Engineer: The target is the protein required for attachment to host cells, from Winogradskyella.

Target sequence: MKNIGIWIDKEKAHILSVTAESVDMITIKSQEDESTFQMMGRPGGATEIIKDRKVLERQKQKTKQFFNDVISNIGEEIKGLIILGPSQMIQQFAKVIKQDYKNLDKKVREVVKSQKMTDNQLKAFVKEFYMPKQ

Starting nanobody, numbered sequentially along the chain: QLQLVESGGGLVQPGGSLRLSCEASGFPIHGYRMAWYRQAPGKQRELVAFIILSVLIEYADSVKGRFTISRDNAKNTVYLQMNSLRPEDTAIYYCAKSPLSSIYPTKIYWGKGTPVTVSS

This is the structural model for those sequences.
Amino acid sequence: MKNIGIWIDKEKAHILSVTAESVDMITIKSQEDESTFQMMGRPGGATEIIKDRKVLERQKQKTKQFFNDVISNIGEEIKGLIILGPSQMIQQFAKVIKQDYKNLDKKVREVVKSQKMTDNQLKAFVKEFYMPKQ
Amino acid sequence: QLQLVESGGGLVQPGGSLRLSCEASGFPIHGYRMAWYRQAPGKQRELVAFIILSVLIEYADSVKGRFTISRDNAKNTVYLQMNSLRPEDTAIYYCAKSPLSSIYPTKIYWGKGTPVTVSS
Repeated sequence: MKNIGIWIDKEKAHILSVTAESVDMITIKSQEDESTFQMMGRPGGATEIIKDRKVLERQKQKTKQFFNDVISNIGEEIKGLIILGPSQMIQQFAKVIKQDYKNLDKKVREVVKSQKMTDNQLKAFVKEFYMPKQ
Repeated sequence: QLQLVESGGGLVQPGGSLRLSCEASGFPIHGYRMAWYRQAPGKQRELVAFIILSVLIEYADSVKGRFTISRDNAKNTVYLQMNSLRPEDTAIYYCAKSPLSSIYPTKIYWGKGTPVTVSS
């Protein structure tokens, strides 16, 4: 069974797998559709309001699909999970896990807001969390 | 019995420095989000800085570059080094303990506070 750390933001997720001796990281990019924002920028009154609601709903579905893709890449036999990232993304991600992935939700240990971390800072944080120094 | 005891506040001239201490008892600080907040008269309490483990440290924009949060696990103490103090830093400063998770309304355990006045 593996201990897992996930950094998740609008552009990507880092999945960190912690073993006794190492932290391995893979990265999954978000595939958000930029063409939807261009439709929002067009002139027009009521049509823009209607498109704004459709744009938000499409982004919501794309974000949920991204979360499902990230979770499918965590693998099997998870001992513990911590989630890090910007406040809105970690709230949305944790909500999807609680709603749609109840067995995984039982493994979630901490959901930590963080603005930005370098890859090395993230690895160090996840390592220190699971393997505290003496 | 859980306890947070702040010290190091006082009167200081603009441009001066102070070092606040928050000694915790009844729990190990490294297991929690430890923070400094401040509250000026007539204003809401605001986050100044927090520290999680040894790596995750964040500051309010208004104090970046002037304040440094740190901790000493052996003394179970969190510090706030405040340099280049300004009159707008005048407030009561509170040490705070909260869980590491931050996605739900968090029960924050507050210290009693230590007053800081920056005045010529």

Analyst: All structures and binding outcomes here are computed predictions, not measurements.

Engineer: Does the binder hold the target more tightly with serine 54 to threonine, valine 55 to proline, serine 102 to glycine and isoleucine 103 to tryptophan?

Analyst: No; predicted binding is far weaker. In the starting binder's CDR2 loop, Ser54 hydrogen-bonds to target Glu128, and Val55 rests against the target helix at Gln121, Ala124 and Phe125. In CDR3, Ser102 bonds to the backbone of a target strand, and Ile103 touches target Ile90, Gln91 and Val111. The variant has no reliable placement, so no single swap can be blamed. The starting sequence remains the working design.

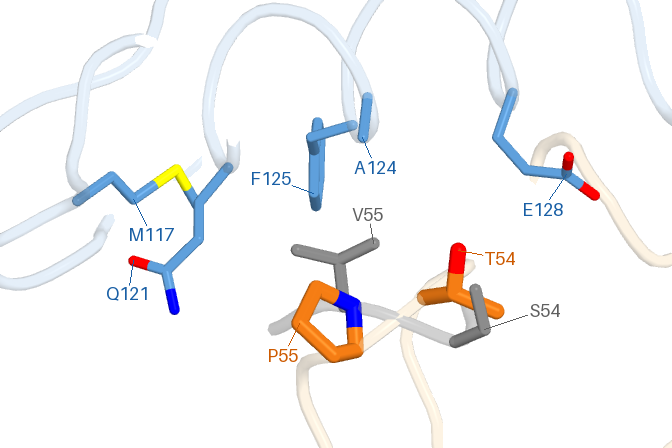
Valine 55 to proline and serine 54 to threonine near target Ala124, Phe125 and Glu128, with old side chains gray, new ones orange and target residues blue. Dashes in these pictures mark polar contacts in a single prediction; some don't hold up in repeat predictions, and the text doesn't count them.

Engineer: Characterise the outcome of isoleucine 52 to phenylalanine, serine 54 to glycine, valine 55 to alanine and leucine 56 to arginine.

Analyst: Greatly impaired binding is predicted, so these swaps are dropped. Binder Ile52, Val55 and Leu56 cluster around the ring of target Phe125. Reshaping that nonpolar cluster and adding a charge may spoil the fit, though there is no dependable bound structure to confirm it.

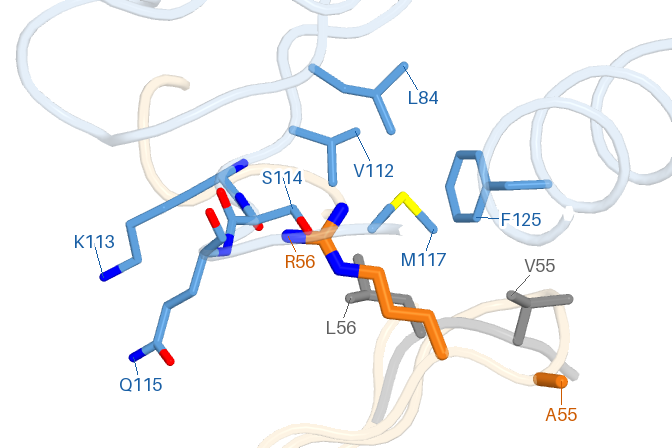
Valine 55 to alanine and leucine 56 to arginine, laid onto the earlier design's pose, near target Ser114, Met117 and Phe125.

Engineer: Is binding worse or better with proline 28 to threonine, serine 101 to asparagine and serine 102 to tyrosine?

Analyst: Better, as modelled. Binder Tyr102 keeps the backbone-to-backbone hydrogen bond with target Val111. It gives up serine's bond to the backbone of target Lys113, but lies against that residue and Ser87, Ile90 and Gln91. Binder Ile103 also reaches target Ala94. Binder Asn101 retains only its backbone bond to target Glu110, and position 28 makes no lasting contact either way. The tyrosine's broader coverage is the likeliest benefit, though it is not isolated here. All three swaps enter the working design.

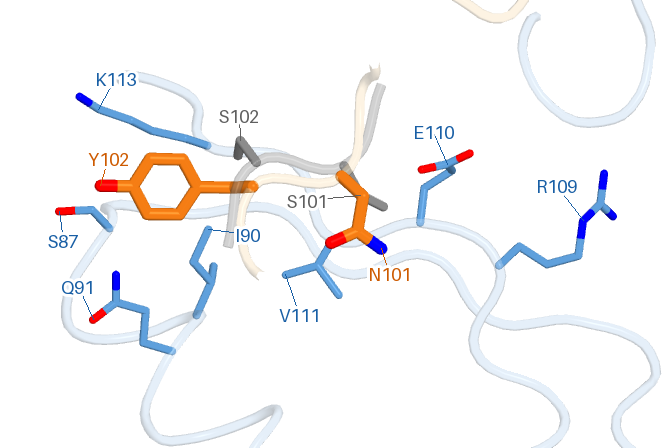
Serine 102 to tyrosine and serine 101 to asparagine, with target Ile90, Gln91, Glu110 and Val111.

Engineer: Does binding tighten with leucine 53 to phenylalanine, serine 54 to arginine, valine 55 to isoleucine and leucine 56 to aspartate?

Analyst: No; it is expected to be much weaker, and the working design stands. Binder Leu53 fits against target Phe125, Glu128 and Phe129, while binder Ser54 bonds to that same glutamate. Arginine could in principle pair with it, but the variant finds no convincing position. Crowding at the helix, or aspartate's charge beside target Phe125, may be responsible.

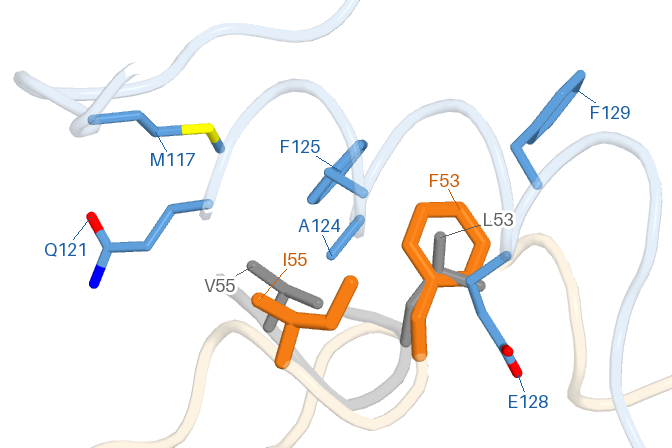
Valine 55 to isoleucine and leucine 53 to phenylalanine, with target Ala124, Phe125, Glu128 and Phe129.

Engineer: What is the outcome of valine 55 to glutamate alone?

Analyst: Severely impaired binding in the prediction, so valine stays. It sits against target Gln121, Ala124 and Phe125, whereas with glutamate the binder cannot be placed reliably. A carboxylate is costly to strip of water, so it probably suits this largely nonpolar spot poorly, and nearby target Glu128 may repel it.

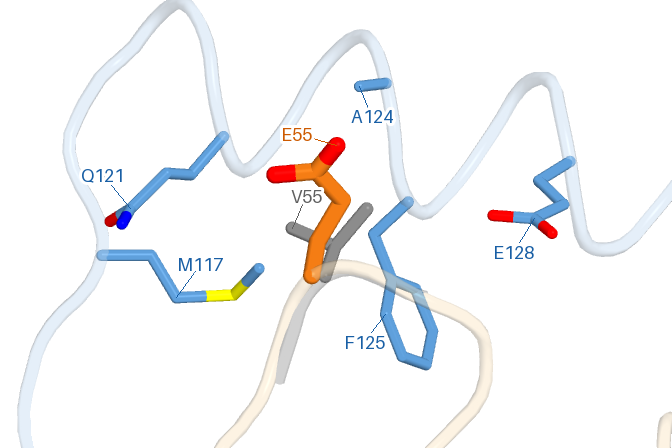
Valine 55 to glutamate, with target Gln121, Ala124, Phe125 and Glu128.

Engineer: Is binding worse or better with leucine 56 to tyrosine?

Analyst: Better, by prediction. Like the leucine, binder Tyr56 touches target Ser114 and Phe125, but it also reaches Met117 and hydrogen-bonds to the backbone of Gln115. Binder Val55 loses touch with target Gln121. A ring with a polar tip seems well suited to this junction of nonpolar side chains and loop backbone. The swap joins the working design.

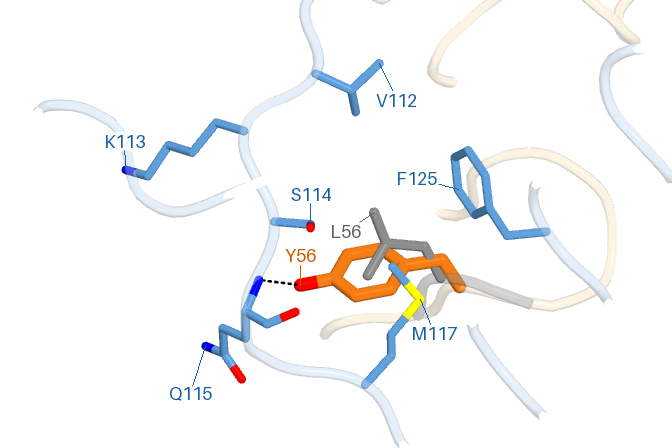
Leucine 56 to tyrosine, with target Ser114, Gln115, Met117 and Phe125.

Engineer: Does the variant with histidine 30 to arginine, glycine 31 to arginine, proline 99 to serine and leucine 100 to methionine bind more tightly?

Analyst: Yes, it is predicted to. In CDR1, His30 lies against target Glu128, Phe129 and Pro132 and bonds to the Phe129 backbone, while Gly31 has no stable contact. Their replacements both hydrogen-bond to the target backbone, Arg30 at Glu128 and Met131, and Arg31 at Phe129 and Met131. Arginine's long reach and positive charge plausibly suit the carbonyls exposed at a helix end.

Binder Met100 extends leucine's contact with target Glu110 to Val112 and Phe129, while binder Ser99 only grazes Glu110. Binder Asn101 now bonds to that glutamate through its side chain, and binder Ile103 loses target Ala94. The credit cannot be divided, and all four swaps carry forward.

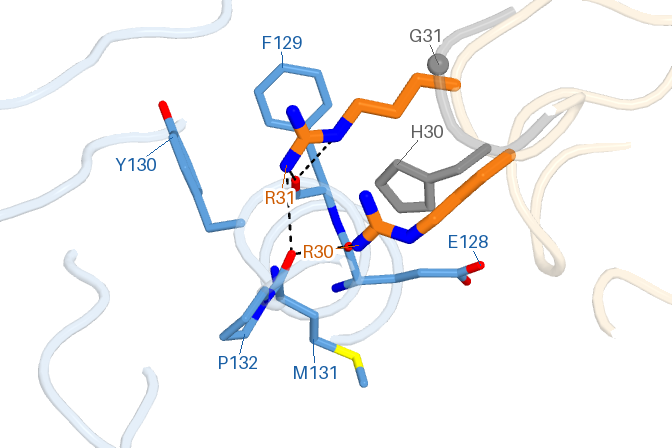
Histidine 30 to arginine and glycine 31 to arginine, with target Glu128, Phe129, Met131 and Pro132.

Engineer: Characterise serine 54 to lysine, asparagine 101 to lysine, tyrosine 102 to valine and isoleucine 103 to tryptophan.

Analyst: Computed binding is greatly impaired, and none is kept. Binder Ser54 and Asn101 hydrogen-bond to target Glu128 and Glu110 respectively. Lysines complement those charges but may be too long, and the other swaps redistribute bulk beside target Gln91 and Val111. Without a trustworthy pose, the cause stays open.

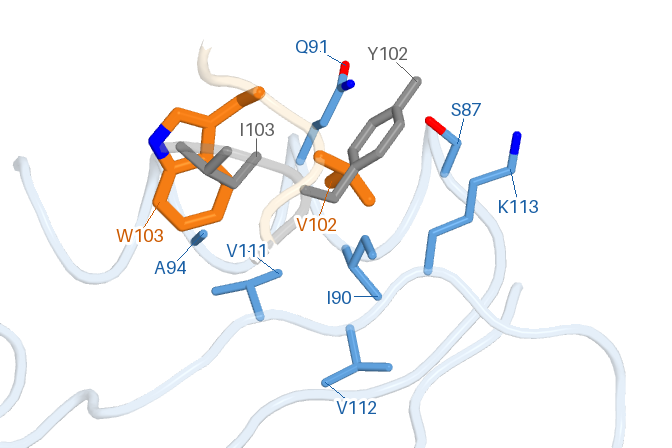
Tyrosine 102 to valine and isoleucine 103 to tryptophan, with target Ile90, Gln91, Val111 and Lys113.

Engineer: Is binding worse or better with arginine 31 to glycine, methionine 100 to leucine and tyrosine 102 to serine?

Analyst: Worse, as modelled, so the working design holds. Each swap restores a starting residue. Binder Gly31 loses the bonds at the helix end, and Leu100 misses target Val112. Binder Ser102 still bonds to the strand but leaves target Ser87, Ile90 and Gln91. The hydrogen bond from binder Tyr104 to target Lys98 also disappears. These losses probably add up.

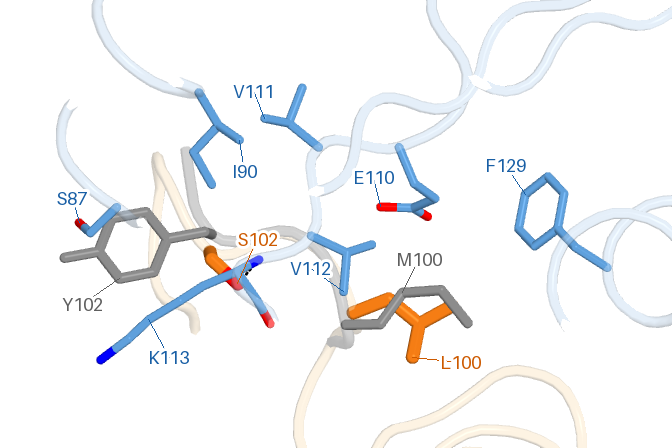
Tyrosine 102 to serine and methionine 100 to leucine, with target Ile90, Val111, Val112 and Phe129.

Engineer: Is binding tighter with tyrosine 56 to leucine, asparagine 101 to serine, tyrosine 102 to threonine and isoleucine 103 to valine?

Analyst: No; predicted binding is weaker. Binder Leu56 loses target Gln115 and Met117, Thr102 has only a bond to the backbone of target Lys113, and the CDR1 arginines lose some contact. Binder Ser101 gains hydrogen bonds, Val103 adds contact with target Ile90, and framework Arg71 forms a salt bridge with target Glu128. Those gains apparently fail to compensate, and the variant is set aside.

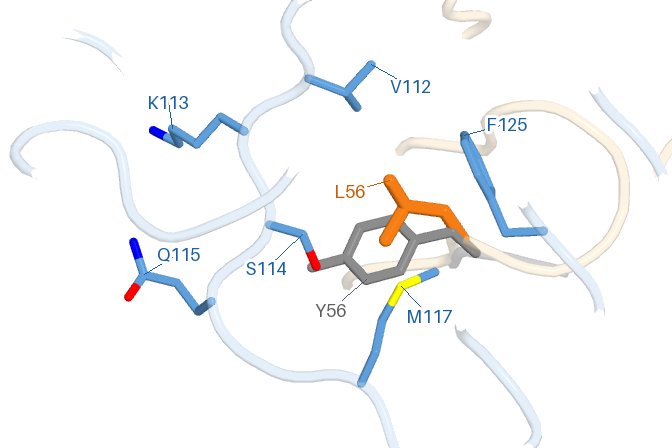
Tyrosine 56 to leucine, with target Ser114, Gln115, Met117 and Phe125.

Engineer: What comes of threonine 28 to proline, tyrosine 56 to phenylalanine, tyrosine 102 to serine and isoleucine 103 to alanine?

Analyst: Strongly impaired binding is expected, so nothing carries forward. Binder Phe56 keeps the ring contacts but lacks the hydroxyl to bond with target Gln115. Binder Ser102 retains only the backbone bond to target Val111, Ala103 falls short of the target, and the CDR1 arginines again loosen. Position 28 remains out of contact. Shrinking neighbouring CDR3 side chains may be especially costly, but that effect is not separated from the rest.

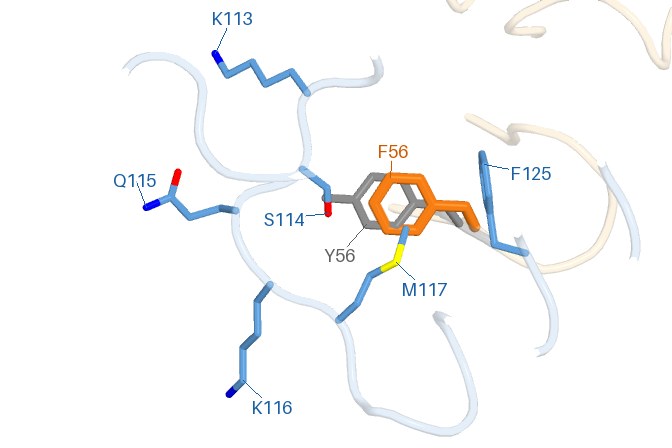
Tyrosine 56 to phenylalanine, with target Ser114, Gln115, Met117 and Phe125.

Engineer: Is binding worse or better with leucine 53 to phenylalanine, tyrosine 56 to phenylalanine, asparagine 101 to arginine and tyrosine 104 to arginine?

Analyst: Far worse in the prediction, leaving the working design unchanged. The swaps replace side chains that hydrogen-bond to target Gln115, Glu110 and Lys98, and add bulk beside target Phe125 and Phe129. Binder Arg104 might also repel target Lys98, but that is conjecture, since no credible complex emerges.

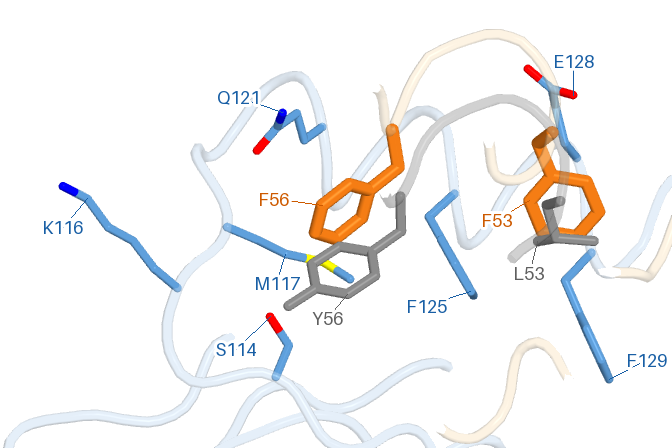
Tyrosine 56 to phenylalanine and leucine 53 to phenylalanine, with target Met117, Phe125, Glu128 and Phe129.

Engineer: Does tyrosine 102 to glutamine alone tighten binding?

Analyst: No; modelled binding is far weaker, so tyrosine stays. Glutamine merely brushes target Val111 and Lys113, losing the backbone bond and the contacts with target Ser87, Ile90 and Gln91. Although binder Ile103 picks up that isoleucine, binder Asn101 and Tyr104 lose their bonds to target Glu110 and Lys98. This suggests that the tyrosine both covers the target surface and helps hold CDR3 in place.

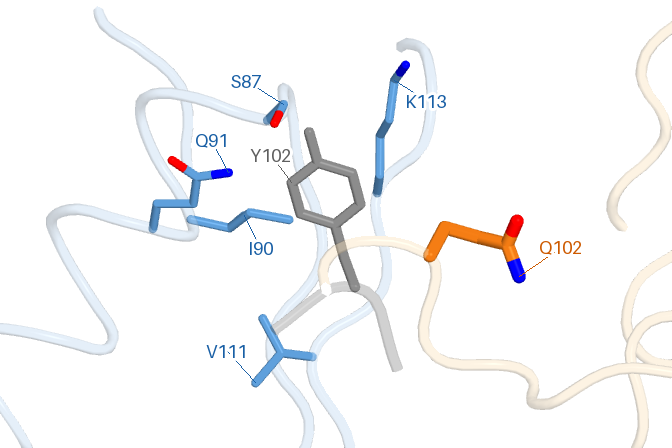
Tyrosine 102 to glutamine, with target Ser87, Ile90, Gln91, Val111 and Lys113.

Engineer: Characterise isoleucine 29 to phenylalanine, methionine 100 to phenylalanine, asparagine 101 to serine and tyrosine 102 to threonine.

Analyst: Heavily impaired binding is predicted, and the variant is dropped. Binder Thr102 only skims the strand, Phe100 misses target Val112, and Ser101 holds target Glu110 by a backbone bond alone. Binder Tyr104 loses target Lys98, and Arg30 trades its bond to target Glu128 for one to Pro132. Neither residue at binder position 29 makes lasting contact. A poorly seated CDR3 is the likely explanation.

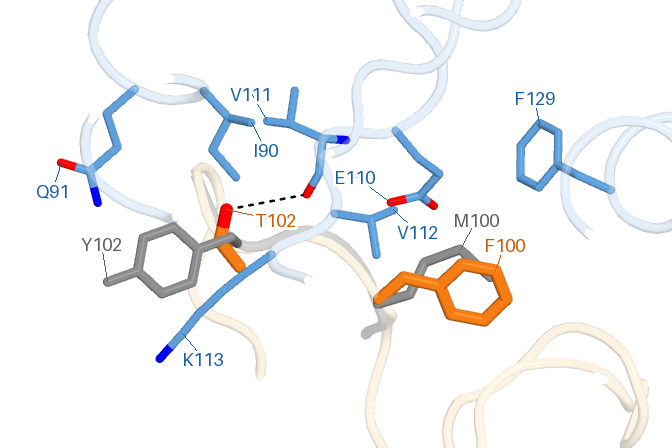
Tyrosine 102 to threonine and methionine 100 to phenylalanine, with target Glu110, Val111, Val112 and Phe129.

Engineer: Is binding worse or better with arginine 30 to lysine, glutamate 58 to aspartate and tyrosine 104 to valine?

Analyst: Much worse, as computed, so these are not kept. Binder Lys30 loses arginine's bonds to the backbone of target Glu128 and Met131. Binder Asp58 scarcely reaches target Gln115, where glutamate rests, and Val104 cannot replace the bond to target Lys98. Preserving charge evidently need not preserve contacts, though each swap's share of the loss is unknown.

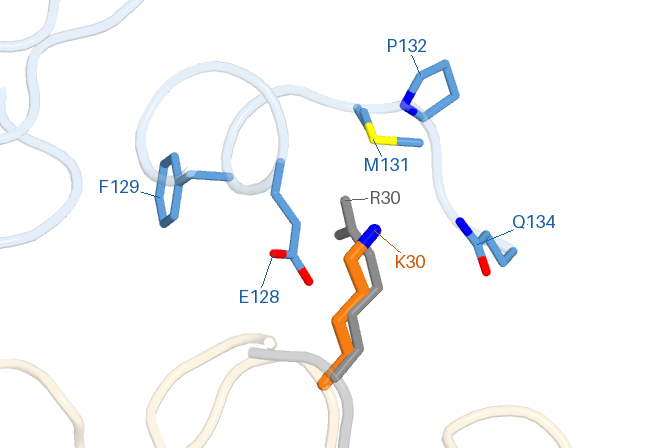
Arginine 30 to lysine, with target Glu128, Met131 and Pro132.

Engineer: Which design is best overall?

Analyst: The working design, which is predicted to bind far better than the start, with a confidently modelled interface. It carries Thr28, Arg30, Arg31, Tyr56, Ser99, Met100, Asn101 and Tyr102.

Its sequence: QLQLVESGGGLVQPGGSLRLSCEASGFTIRRYRMAWYRQAPGKQRELVAFIILSVYIEYADSVKGRFTISRDNAKNTVYLQMNSLRPEDTAIYYCAKSSMNYIYPTKIYWGKGTPVTVSS

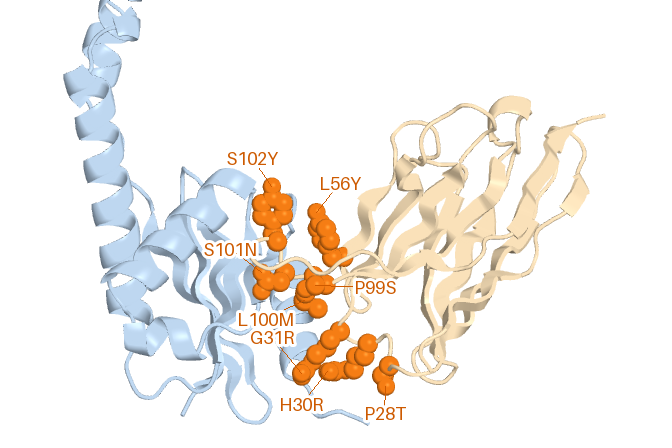
The whole final complex, with the target pale blue, the binder pale orange and side chains that differ from the start as orange spheres.

Engineer: What does this target want from a binder?

Analyst: The predictions favor tyrosine at binder positions 56 and 102, each supported by a single swap. The first spans target Met117 and Phe125 while bonding to the Gln115 backbone. The second covers target Ser87, Ile90, Gln91 and Lys113 while pairing its backbone with Val111. They also favor aliphatic side chains at binder 52, 53 and 55 around target Phe125, and a small hydrogen-bonding serine at 54 for target Glu128, though only position 55 is tested alone.

Grouped swaps support binder arginines at 30 and 31 for the helix end, Glu58 against target Gln115, flexible Met100 against target Val112 and Phe129, Asn101 for target Glu110, nonpolar Ile103 against target Val111, and Tyr104 for target Lys98.

The clearest things to avoid are glutamate at binder 55 and glutamine at 102. More tentatively, the predictions disfavor small residues at 102 and 103, extra bulk at 53, 54 or 103, and charge at 56.